An antibody approaching this site on the cytoplasmic chaperone TorD from Enterobacterales faced two kinds of chemistry side by side. One helix presented a cluster of basic side chains with a glutamate among them, while the neighbouring helix ends offered aliphatic groups and exposed backbone. All effects on binding described here, like the structures behind them, were computed by a predictive model and not measured at the bench.

Target sequence, possibly a single domain: MGKPMTTELSALKEAIALAGSQSELARRISKLTCTNVKQQQVWNWVNRSQKTPSKHVIAIESVTGVSRSKLRPDLYPS

Starting antibody Fv: VH: EVQLAESGGGLVQPGGSLRLSCAASGFTFSKYDMHWVRQVTGNGLEWVSTITDDGSAYYSDSVKGRFTVSRENAKNALFLQINGLRAGDTAVYYCARDQGLAYSALDLWGRGTLVTVSS VL: DIQMTQSPSSLSASLGDRVTITCRASQTVYTGLNWYQQKPGKAPKLLIYGASKLQIGVPSRFSGSGSGTDFTLTISSLQPEDFATYYCQQRGIGFKSTFGQGTRLEIK

The predicted pose of the binder on its target:
């Protein structure tokens, strides 16, 4: 990265690292929520939205341990 | 009631093979990633292998090419085929459950099965 | 591969003492570090996951702290049943997990 990273994006990248990869994060979210999240969606969160989508914040906290207030402080103030 | 039980250990000559089994009960086995971890007597723990709930397998460098992990979800069973055994493979082998949430912590362990590679 | 180094290798302590055991990773593991207790002849038992989260059924005298590369397990008031060997484990990037070499705790 050649520019400063937002707190939300940094937390999302930490979650991806703790899961092991974007593909593995997608697999764990899908398993927890009984849905079909794909690696490409995780890529879009990082590269387009640059934050965790609100509907997946709780699942990502559950599978990675990265707190909801770090992932989306606008939705979950500490 | 919630438990893992390993079997299939024993005495084997160098170069030999064994098939270790792990029977799961009291939980929905098919929802969990599973691991094999071994321990040489008097020494520390060494991760050996992981198999995901959908069957993707991962191995430590020390066993890659010689060991094969598999599972039969319909039978609540985990397996480790251990080939080309060496003296350094002598250990107690544990199966362990990944808690399926954060950090891949191993929240349930079997009692272990001893593999001894004779000299 | 990520190497995990525990300190000390062994220690002796008196009942009621505060005991600390450290674990250092060769590169960041964020909070992806777990602690286990193993008594002789028994399988390991999960104590702490995610660096600091207490496993259900584990006494509150056990606590964990740290992130990144440096982690600590603390027993606030040592009890006779705490005689055991303690291991840290990192959940490795790419599924390659590693354990520390262990710390043997002996009670005087």
């Amino acid at each position: 990265m050649g520019k400063p990273m937002t707190t939300e994006l940094s937390a999302l990248k930490e979650a991806i690292a703790l899961a092991g990869s974007q593909s593995e994060l997608a697999r764990r979210i899908s398993k927890l929520t009984c849905t079909n999240v794909k690696q490409q969606q995780v890529w879009n969160w990082v590269n387009r939205s640059q934050k965790t989508p609100s509907k997946h914040v709780i699942a990502i906290e559950s599978v990675t341990g990265v707190s909801r207030s770090k992932l989306r402080p606008d939705l979950y103030p500490s | 009631e919630v438990q893992l039980a390993e079997s299939g250990g024993g005495l084997v000559q160098p170069g030999g093979s064994l098939r270790l089994s792990c029977a799961a009960s009291g939980f929905t086995f098919s929802k969990y990633d599973m691991h094999w971890v071994r321990q040489v007597t008097g020494n520390g723990l060494e991760w050996v292998s992981t198999i995901t709930d959908d069957g993707s397998a991962y191995y430590s460098d020390s066993v890659k090419g010689r060991f094969t992990v598999s599972r039969e979800n319909a039978k609540n069973a985990l397996f480790l085929q251990i080939n080309g055994l060496r003296a350094g493979d002598t250990a107690v082998y544990y199966c362990a459950r990944d808690q399926g949430l954060a950090y891949s912590a191993l929240d349930l362990w079997g009692r272990g099965t001893l593999v001894t590679v004779s000299s | 591969d990520i190497q995990m180094t525990q300190s000390p290798s062994s220690l002796s302590a008196s009942l009621g003492d505060r005991v600390t055991i450290t674990c250092r990773a060769s590169q960041t593991v964020y909070t992806g570090l777990n602690w286990y207790q193993q008594k002789p002849g028994k399988a390991p038992k999960l104590l702490i996951y995610g660096a600091s989260k207490l496993q259900i059924g584990v006494p509150s005298r056990f606590s964990g702290s740290g992130s990144g590369t440096d982690f600590t397990l603390t027993i606030s008031s040592l009890q006779p049943e705490d005689f055991a060997t303690y291991y840290c484990q990192q959940r490795g990037i790419g599924f390659k997990s590693t354990f520390g070499q262990g710390t043997r705790l002996e009670i005087k």

Antibody residues carry the prefix H: (heavy) or L: (light) and are numbered sequentially along each chain; residues without a prefix belong to the target. In the starting model, H:Asp33 and H:Asp53 formed salt bridges with the basic cluster of Arg27, Arg28 and Lys31. CDR-H3 hydrogen-bonded to Arg28 and to the backbone between Ser62 and Gly65, while L:Tyr30 rested against Glu14, Ala17 and Leu18.

## Trial 1: H:D33E and L:Y30K

The substitutions H:D33E and L:Y30K were together predicted to impair binding, so the starting design remained the running best. H:Asp33, in CDR-H1, had paired with Arg27 and Arg28 while lying close to the like-charged Glu24. The variant could not be placed reliably on the target. A longer acid may have fitted these charges poorly, or lysine may have failed to replace the ring packing in CDR-L1.

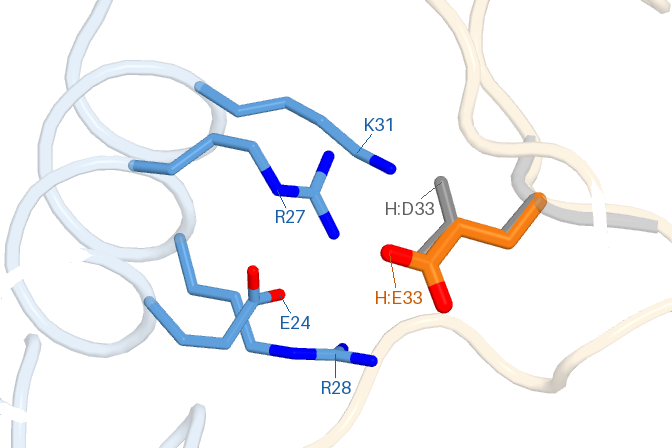
H:D33E overlaid on the earlier pose, with the old side chain in gray, the new in orange, and target residues Glu24, Arg27, Arg28 and Lys31 in blue. In every panel, a dashed line is a polar contact in that particular model; only those that persist from model to model count as bonds in the text.

## Trial 2: H:Y58R and L:F95D

Combining H:Y58R with L:F95D was predicted to be beneficial, and both were carried forward. Neither side chain at the CDR-H2 position made a persistent target contact. In CDR-L3, L:Phe95 had leaned on Glu24, whereas L:Asp95 found no regular partner, and nearby L:Ile93 now packed against Leu18. The loop may have settled more favorably, although neither substitution could be credited alone.

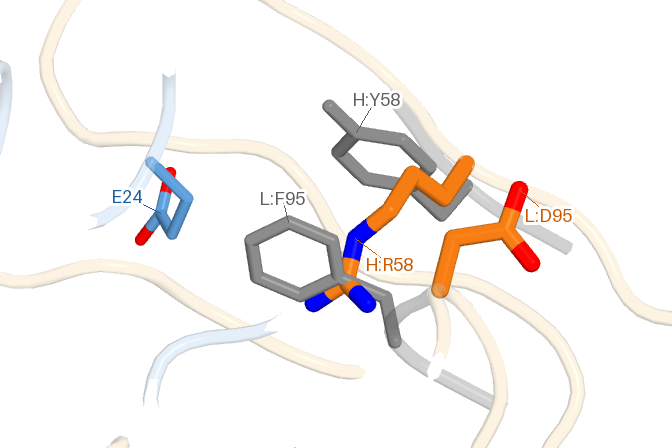
L:F95D and H:Y58R, shown with target Glu24.

## Trial 3: L:R91H

L:R91H was predicted to improve binding and entered the running best. This CDR-L3 arginine had held its positive charge near Arg28, while the histidine only grazed Arg28 and Leu18. Because histidine is shorter and mostly uncharged at neutral pH, relief of repulsion was a plausible cause. L:Asp95 also came to rest against Gly20.

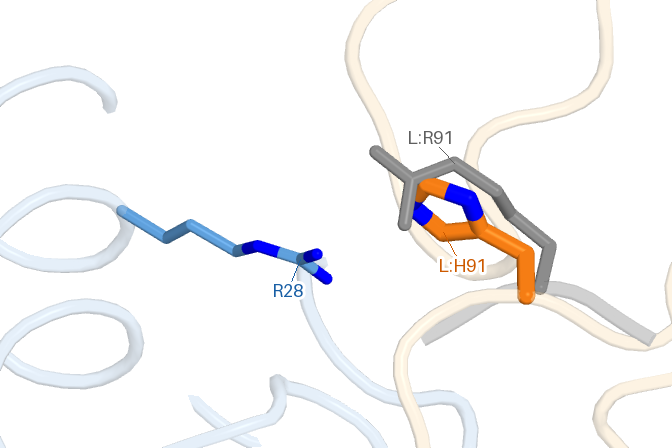
L:R91H, shown with target Arg28.

## Trial 4: L:T31Y

The predicted effect of L:T31Y was strongly negative, and it was discarded. L:Thr31, in CDR-L1, had made only glancing contact with Leu18, yet with tyrosine there the model found no dependable binding mode. The position probably lacked room for an aromatic ring.

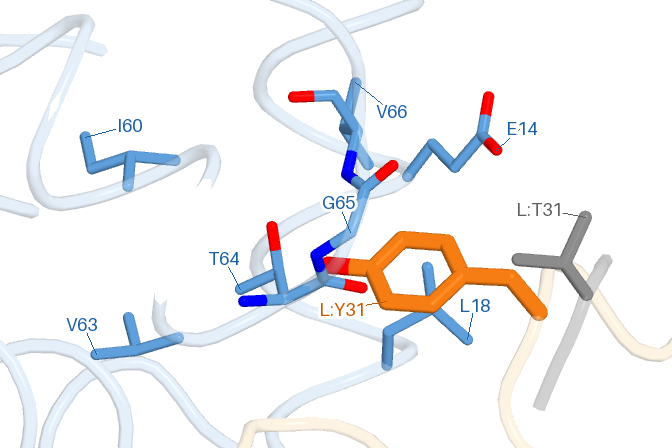
L:T31Y overlaid on the earlier pose, among target residues including Glu14, Leu18, Val63 and Thr64.

## Trial 5: L:T31S

At the same position, L:T31S was predicted to be neutral, leaving the running best unchanged. Serine brushed Leu18 much as threonine had. It keeps the hydroxyl and lacks only a methyl group, which apparently contributed little here.

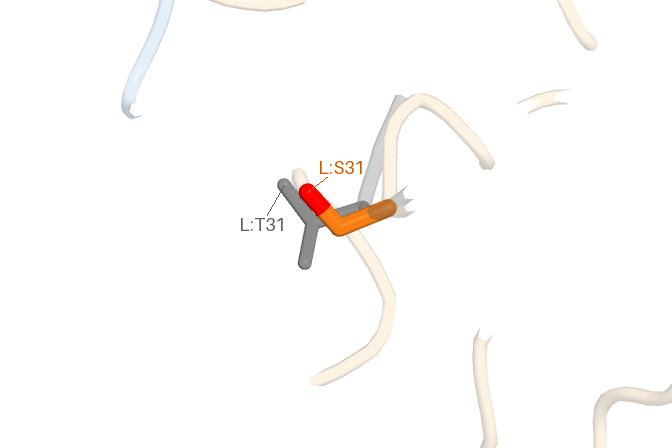
L:T31S, with no target residue near enough to be drawn.

## Trial 6: H:D54T and H:L101R

A variant carrying H:D54T and H:L101R was predicted to bind about as well as the running best and was not adopted. In CDR-H2, threonine gave up the marginal contact of H:Asp54 with Arg27. In CDR-H3, H:Leu101 had skimmed Arg28, Ser62 and Val63, whereas arginine skimmed only Ser62. Both positions seemed peripheral, though opposing effects could also have cancelled.

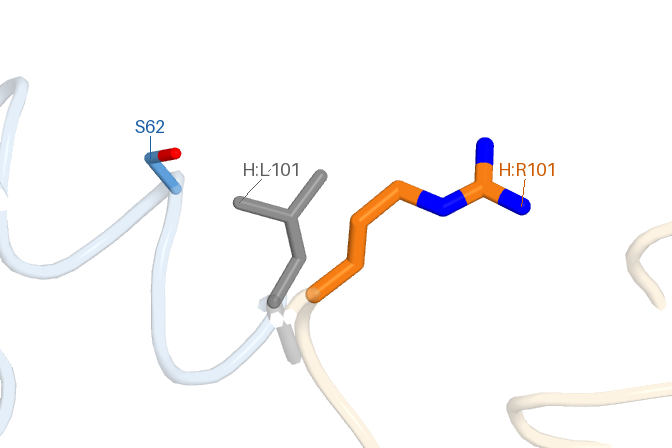
H:L101R, shown with target Ser62.

## Trial 7: L:Y30G

L:Y30G was predicted to be severely deleterious and was rejected. The tyrosine had covered Glu14, Ala17 and Leu18, and without it no well-defined complex emerged. Because this substitution stood alone, it suggested that the ring anchored the light chain on the aliphatic patch, although glycine may also have loosened the loop.

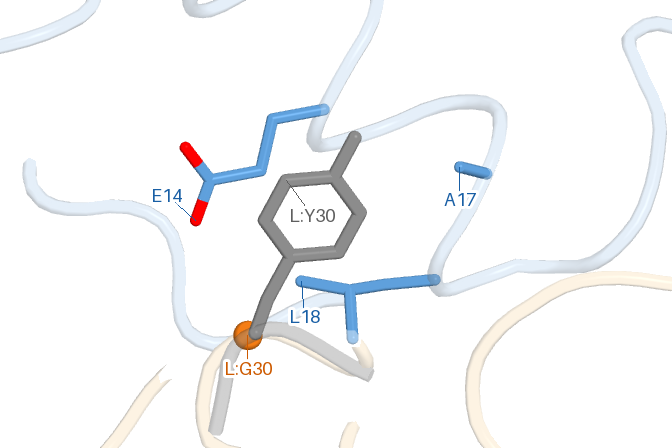
L:Y30G overlaid on the earlier pose, with target Glu14, Ala17 and Leu18.

## Trial 8: H:A102W and L:I93Y

With H:A102W and L:I93Y, the antibody was predicted to bind far worse, and neither was kept. H:Ala102 had shared a main-chain hydrogen bond with Ser62 and packed against Val63 and Thr64. Tryptophan lost that bond and lay against Thr64 and Gly65. L:Tyr93 preserved the isoleucine's contacts with Ala17 and Leu18, while L:Asp95 left Gly20. The added bulk may have displaced both loops, at a cost that a new salt bridge between H:Asp98 and Arg28 did not repay.

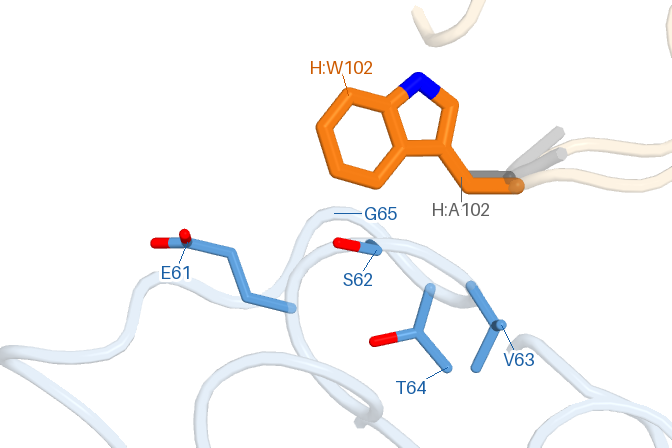
H:A102W, shown with target residues Glu61 to Gly65.

## Trial 9: L:V29W and L:Y30L

The adjacent substitutions L:V29W and L:Y30L had a large negative predicted effect and were dropped. L:Val29 had scarcely reached Leu18, beside the packed ring of L:Tyr30. The variant's placement was too uncertain to assign contacts. Leucine may have been a poor substitute for a flat ring, or tryptophan may have distorted CDR-L1.

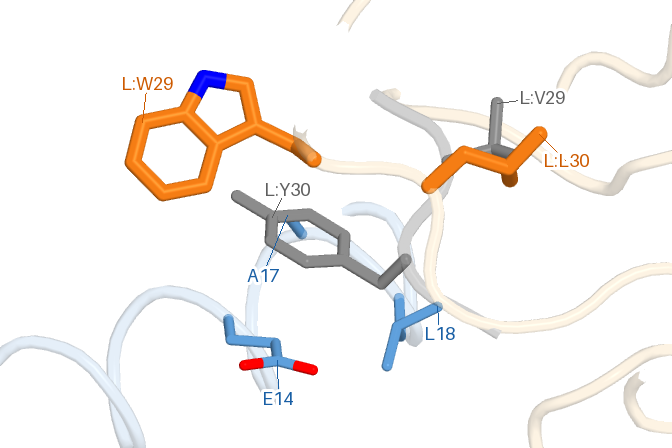
L:V29W and L:Y30L overlaid on the earlier pose, with target Glu14, Ala17 and Leu18.

## Trial 10: H:L101G and L:I93D

Pairing H:L101G with L:I93D was predicted to impair binding greatly, so the running best stood. H:Leu101 had touched the target only lightly, but L:Ile93 had packed against Ala17 and Leu18. No convincing arrangement was found for the variant. A carboxylate would be costly to desolvate against that nonpolar surface, and glycine could have made CDR-H3 too flexible.

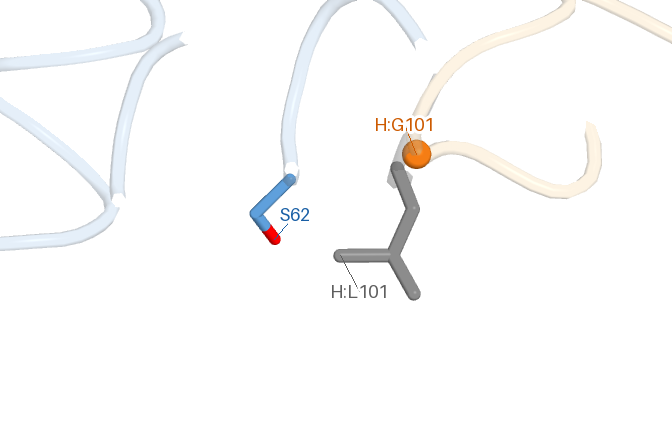
H:L101G, shown with target Ser62.

## Trial 11: H:L101R and L:T31S

Together, H:L101R and L:T31S were predicted to improve binding, and the variant became the running best. H:Arg101 retained the leucine's faint contacts with Arg28, Ser62 and Val63, while L:Ser31 no longer reached Leu18 consistently. These contacts did not explain the gain. Each substitution had appeared in a trial predicted to be neutral, so they may have cooperated, or H:D54T may earlier have masked a benefit of the arginine.

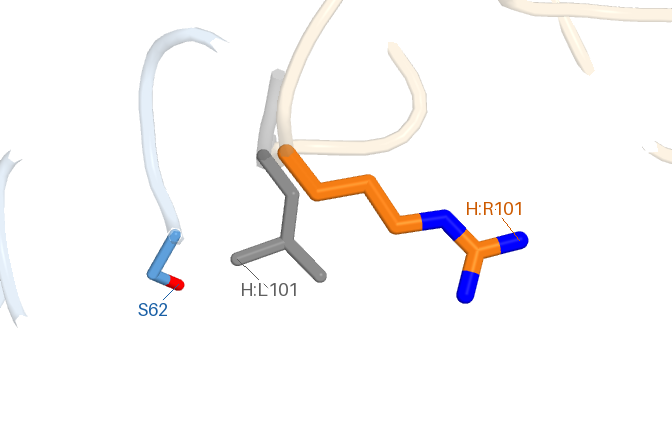
H:L101R, drawn beside target Ser62.

## Trial 12: H:D53Y and L:G92L

For H:D53Y with L:G92L, the predicted effect was negative, and the pair was set aside. Tyrosine still packed against Lys31 but could not form the salt bridges that H:Asp53, in CDR-H2, had made with Arg27 and Lys31. L:Gly92 had lightly touched the stretch from Ala17 to Gly20, whereas leucine grazed Ala19, Gly20 and Arg28. Lost charge pairing was the simplest explanation, though the leucine may have contributed.

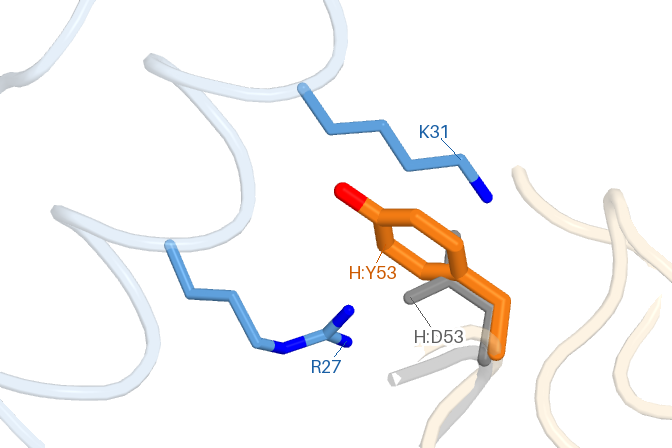
H:D53Y, shown with target Arg27 and Lys31.

## Trial 13: L:Y30R and L:I93W

The combination of L:Y30R and L:I93W was predicted to be highly deleterious and was not retained. In the running best, L:Tyr30 lay against Glu14 and Leu18, and L:Ile93 against Ala17. Arginine could in principle have paired with Glu14, but the model gave no trustworthy complex. Altering both residues probably disrupted the fit to the aliphatic patch.

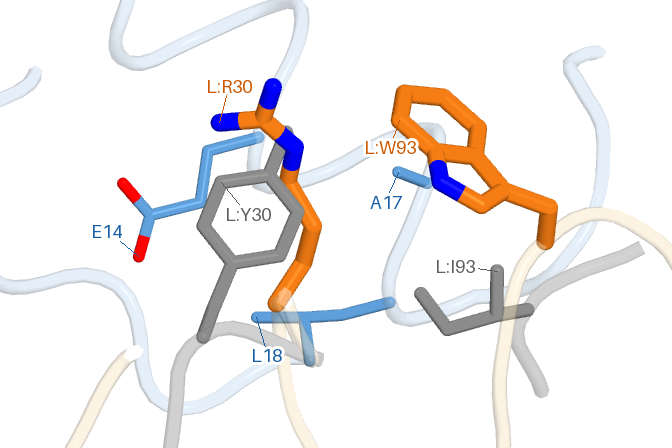
L:Y30R and L:I93W overlaid on the earlier pose, with target Glu14, Ala17 and Leu18.

## Trial 14: H:S104G and L:Y30S

The variant with H:S104G and L:Y30S was predicted to bind much worse and was rejected. Glycine removed the hydroxyl of H:Ser104, a residue that had hydrogen-bonded to Arg28, and serine removed the ring that had covered Glu14 and Leu18. The antibody's position became uncertain. Loss of the ring might have sufficed, given trial 7, so the cost of H:S104G remained unknown.

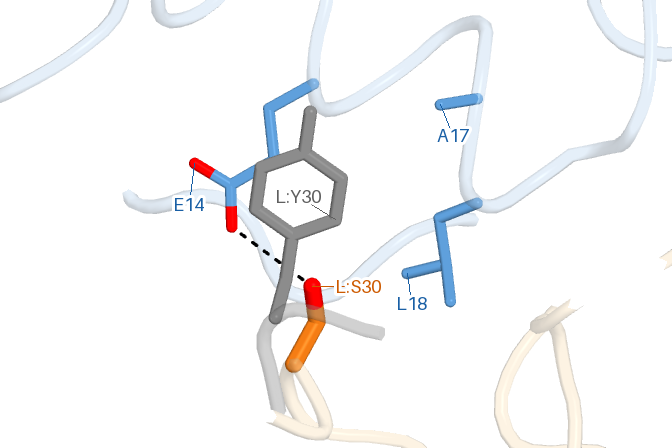
L:Y30S, shown with target Glu14, Ala17 and Leu18.

## Trial 15: H:T52W and L:G92F

Introducing H:T52W and L:G92F was predicted to impair binding severely, and the running best was unchanged. In CDR-H2, tryptophan kept the threonine's packing against Arg27 and extended it to Glu24, while H:Asp33 gained a salt bridge with Lys31. L:Phe92 retained the glycine's slight contacts except that with Ala19. The contacts did not account for so large a loss, which may have reflected strain from the bulky rings.

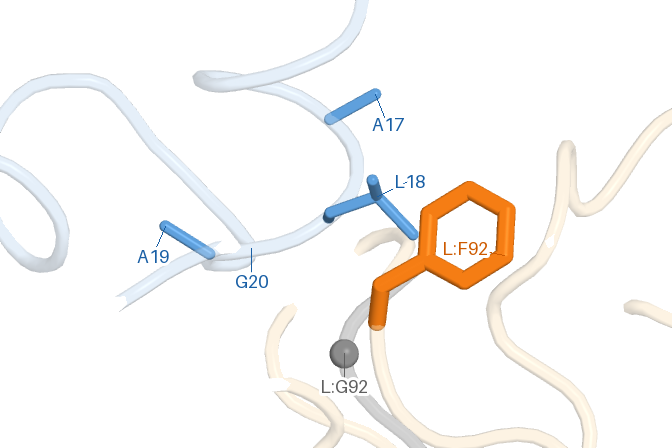
L:G92F, shown with target Ala17, Leu18, Ala19 and Gly20.

## The final design and the preferences of the site

The best design overall came from trial 11 and carried H:Y58R, H:L101R, L:T31S, L:R91H and L:F95D. It was predicted to bind far better than the starting antibody, through a confidently modelled interface.

Final sequence: VH: EVQLAESGGGLVQPGGSLRLSCAASGFTFSKYDMHWVRQVTGNGLEWVSTITDDGSARYSDSVKGRFTVSRENAKNALFLQINGLRAGDTAVYYCARDQGRAYSALDLWGRGTLVTVSS VL: DIQMTQSPSSLSASLGDRVTITCRASQTVYSGLNWYQQKPGKAPKLLIYGASKLQIGVPSRFSGSGSGTDFTLTISSLQPEDFATYYCQQHGIGDKSTFGQGTRLEIK

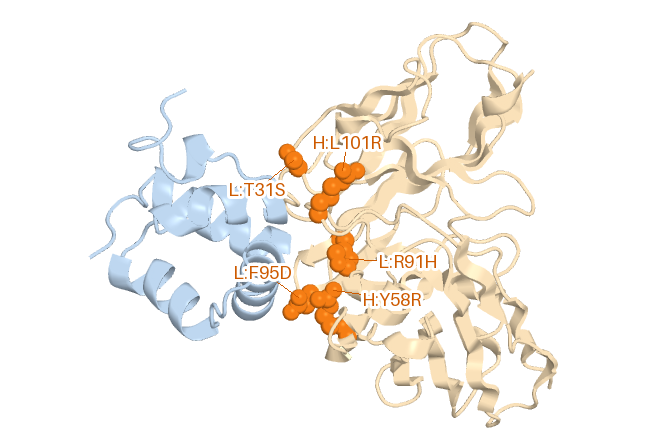
The whole final complex, with the target in pale blue, the antibody in pale orange, and side chains that differ from the start as orange spheres.

At the basic cluster, the predictions favored compact acidic and polar side chains. In the final model, H:Asp53 bridged Arg27 and Lys31, H:Asp33 paired with Arg27, and H:Thr52 packed against the same arginine. Hydrogen bonds joined H:Ser104 to Arg28 and the backbone of H:Lys31 to the target's Lys31. Near Arg28, the largely neutral L:His91 was preferred to arginine, although H:Arg101 showed that positive charge was tolerated at the periphery.

On the aliphatic patch, the predictions favored the aromatic L:Tyr30 over Glu14 and Leu18, supported by the nonpolar L:Ile93 on Ala17, with L:Asp95 beside Gly20. Every variant lacking that tyrosine was predicted to bind worse, although only glycine was tested alone. The small H:Ala102 and the aromatic H:Tyr103 completed the interface at Thr64 and Gly65.

The predictions argued against stripping away these contacts and against placing large rings where smaller residues sat. The evidence on bulk was direct for L:T31Y, but came only from paired substitutions at positions such as H:Thr52, H:Ala102 and L:Gly92. Overall, they favored a binder that preserved its acids at the basic cluster and its tyrosine on the aliphatic patch, with adjustments made around them.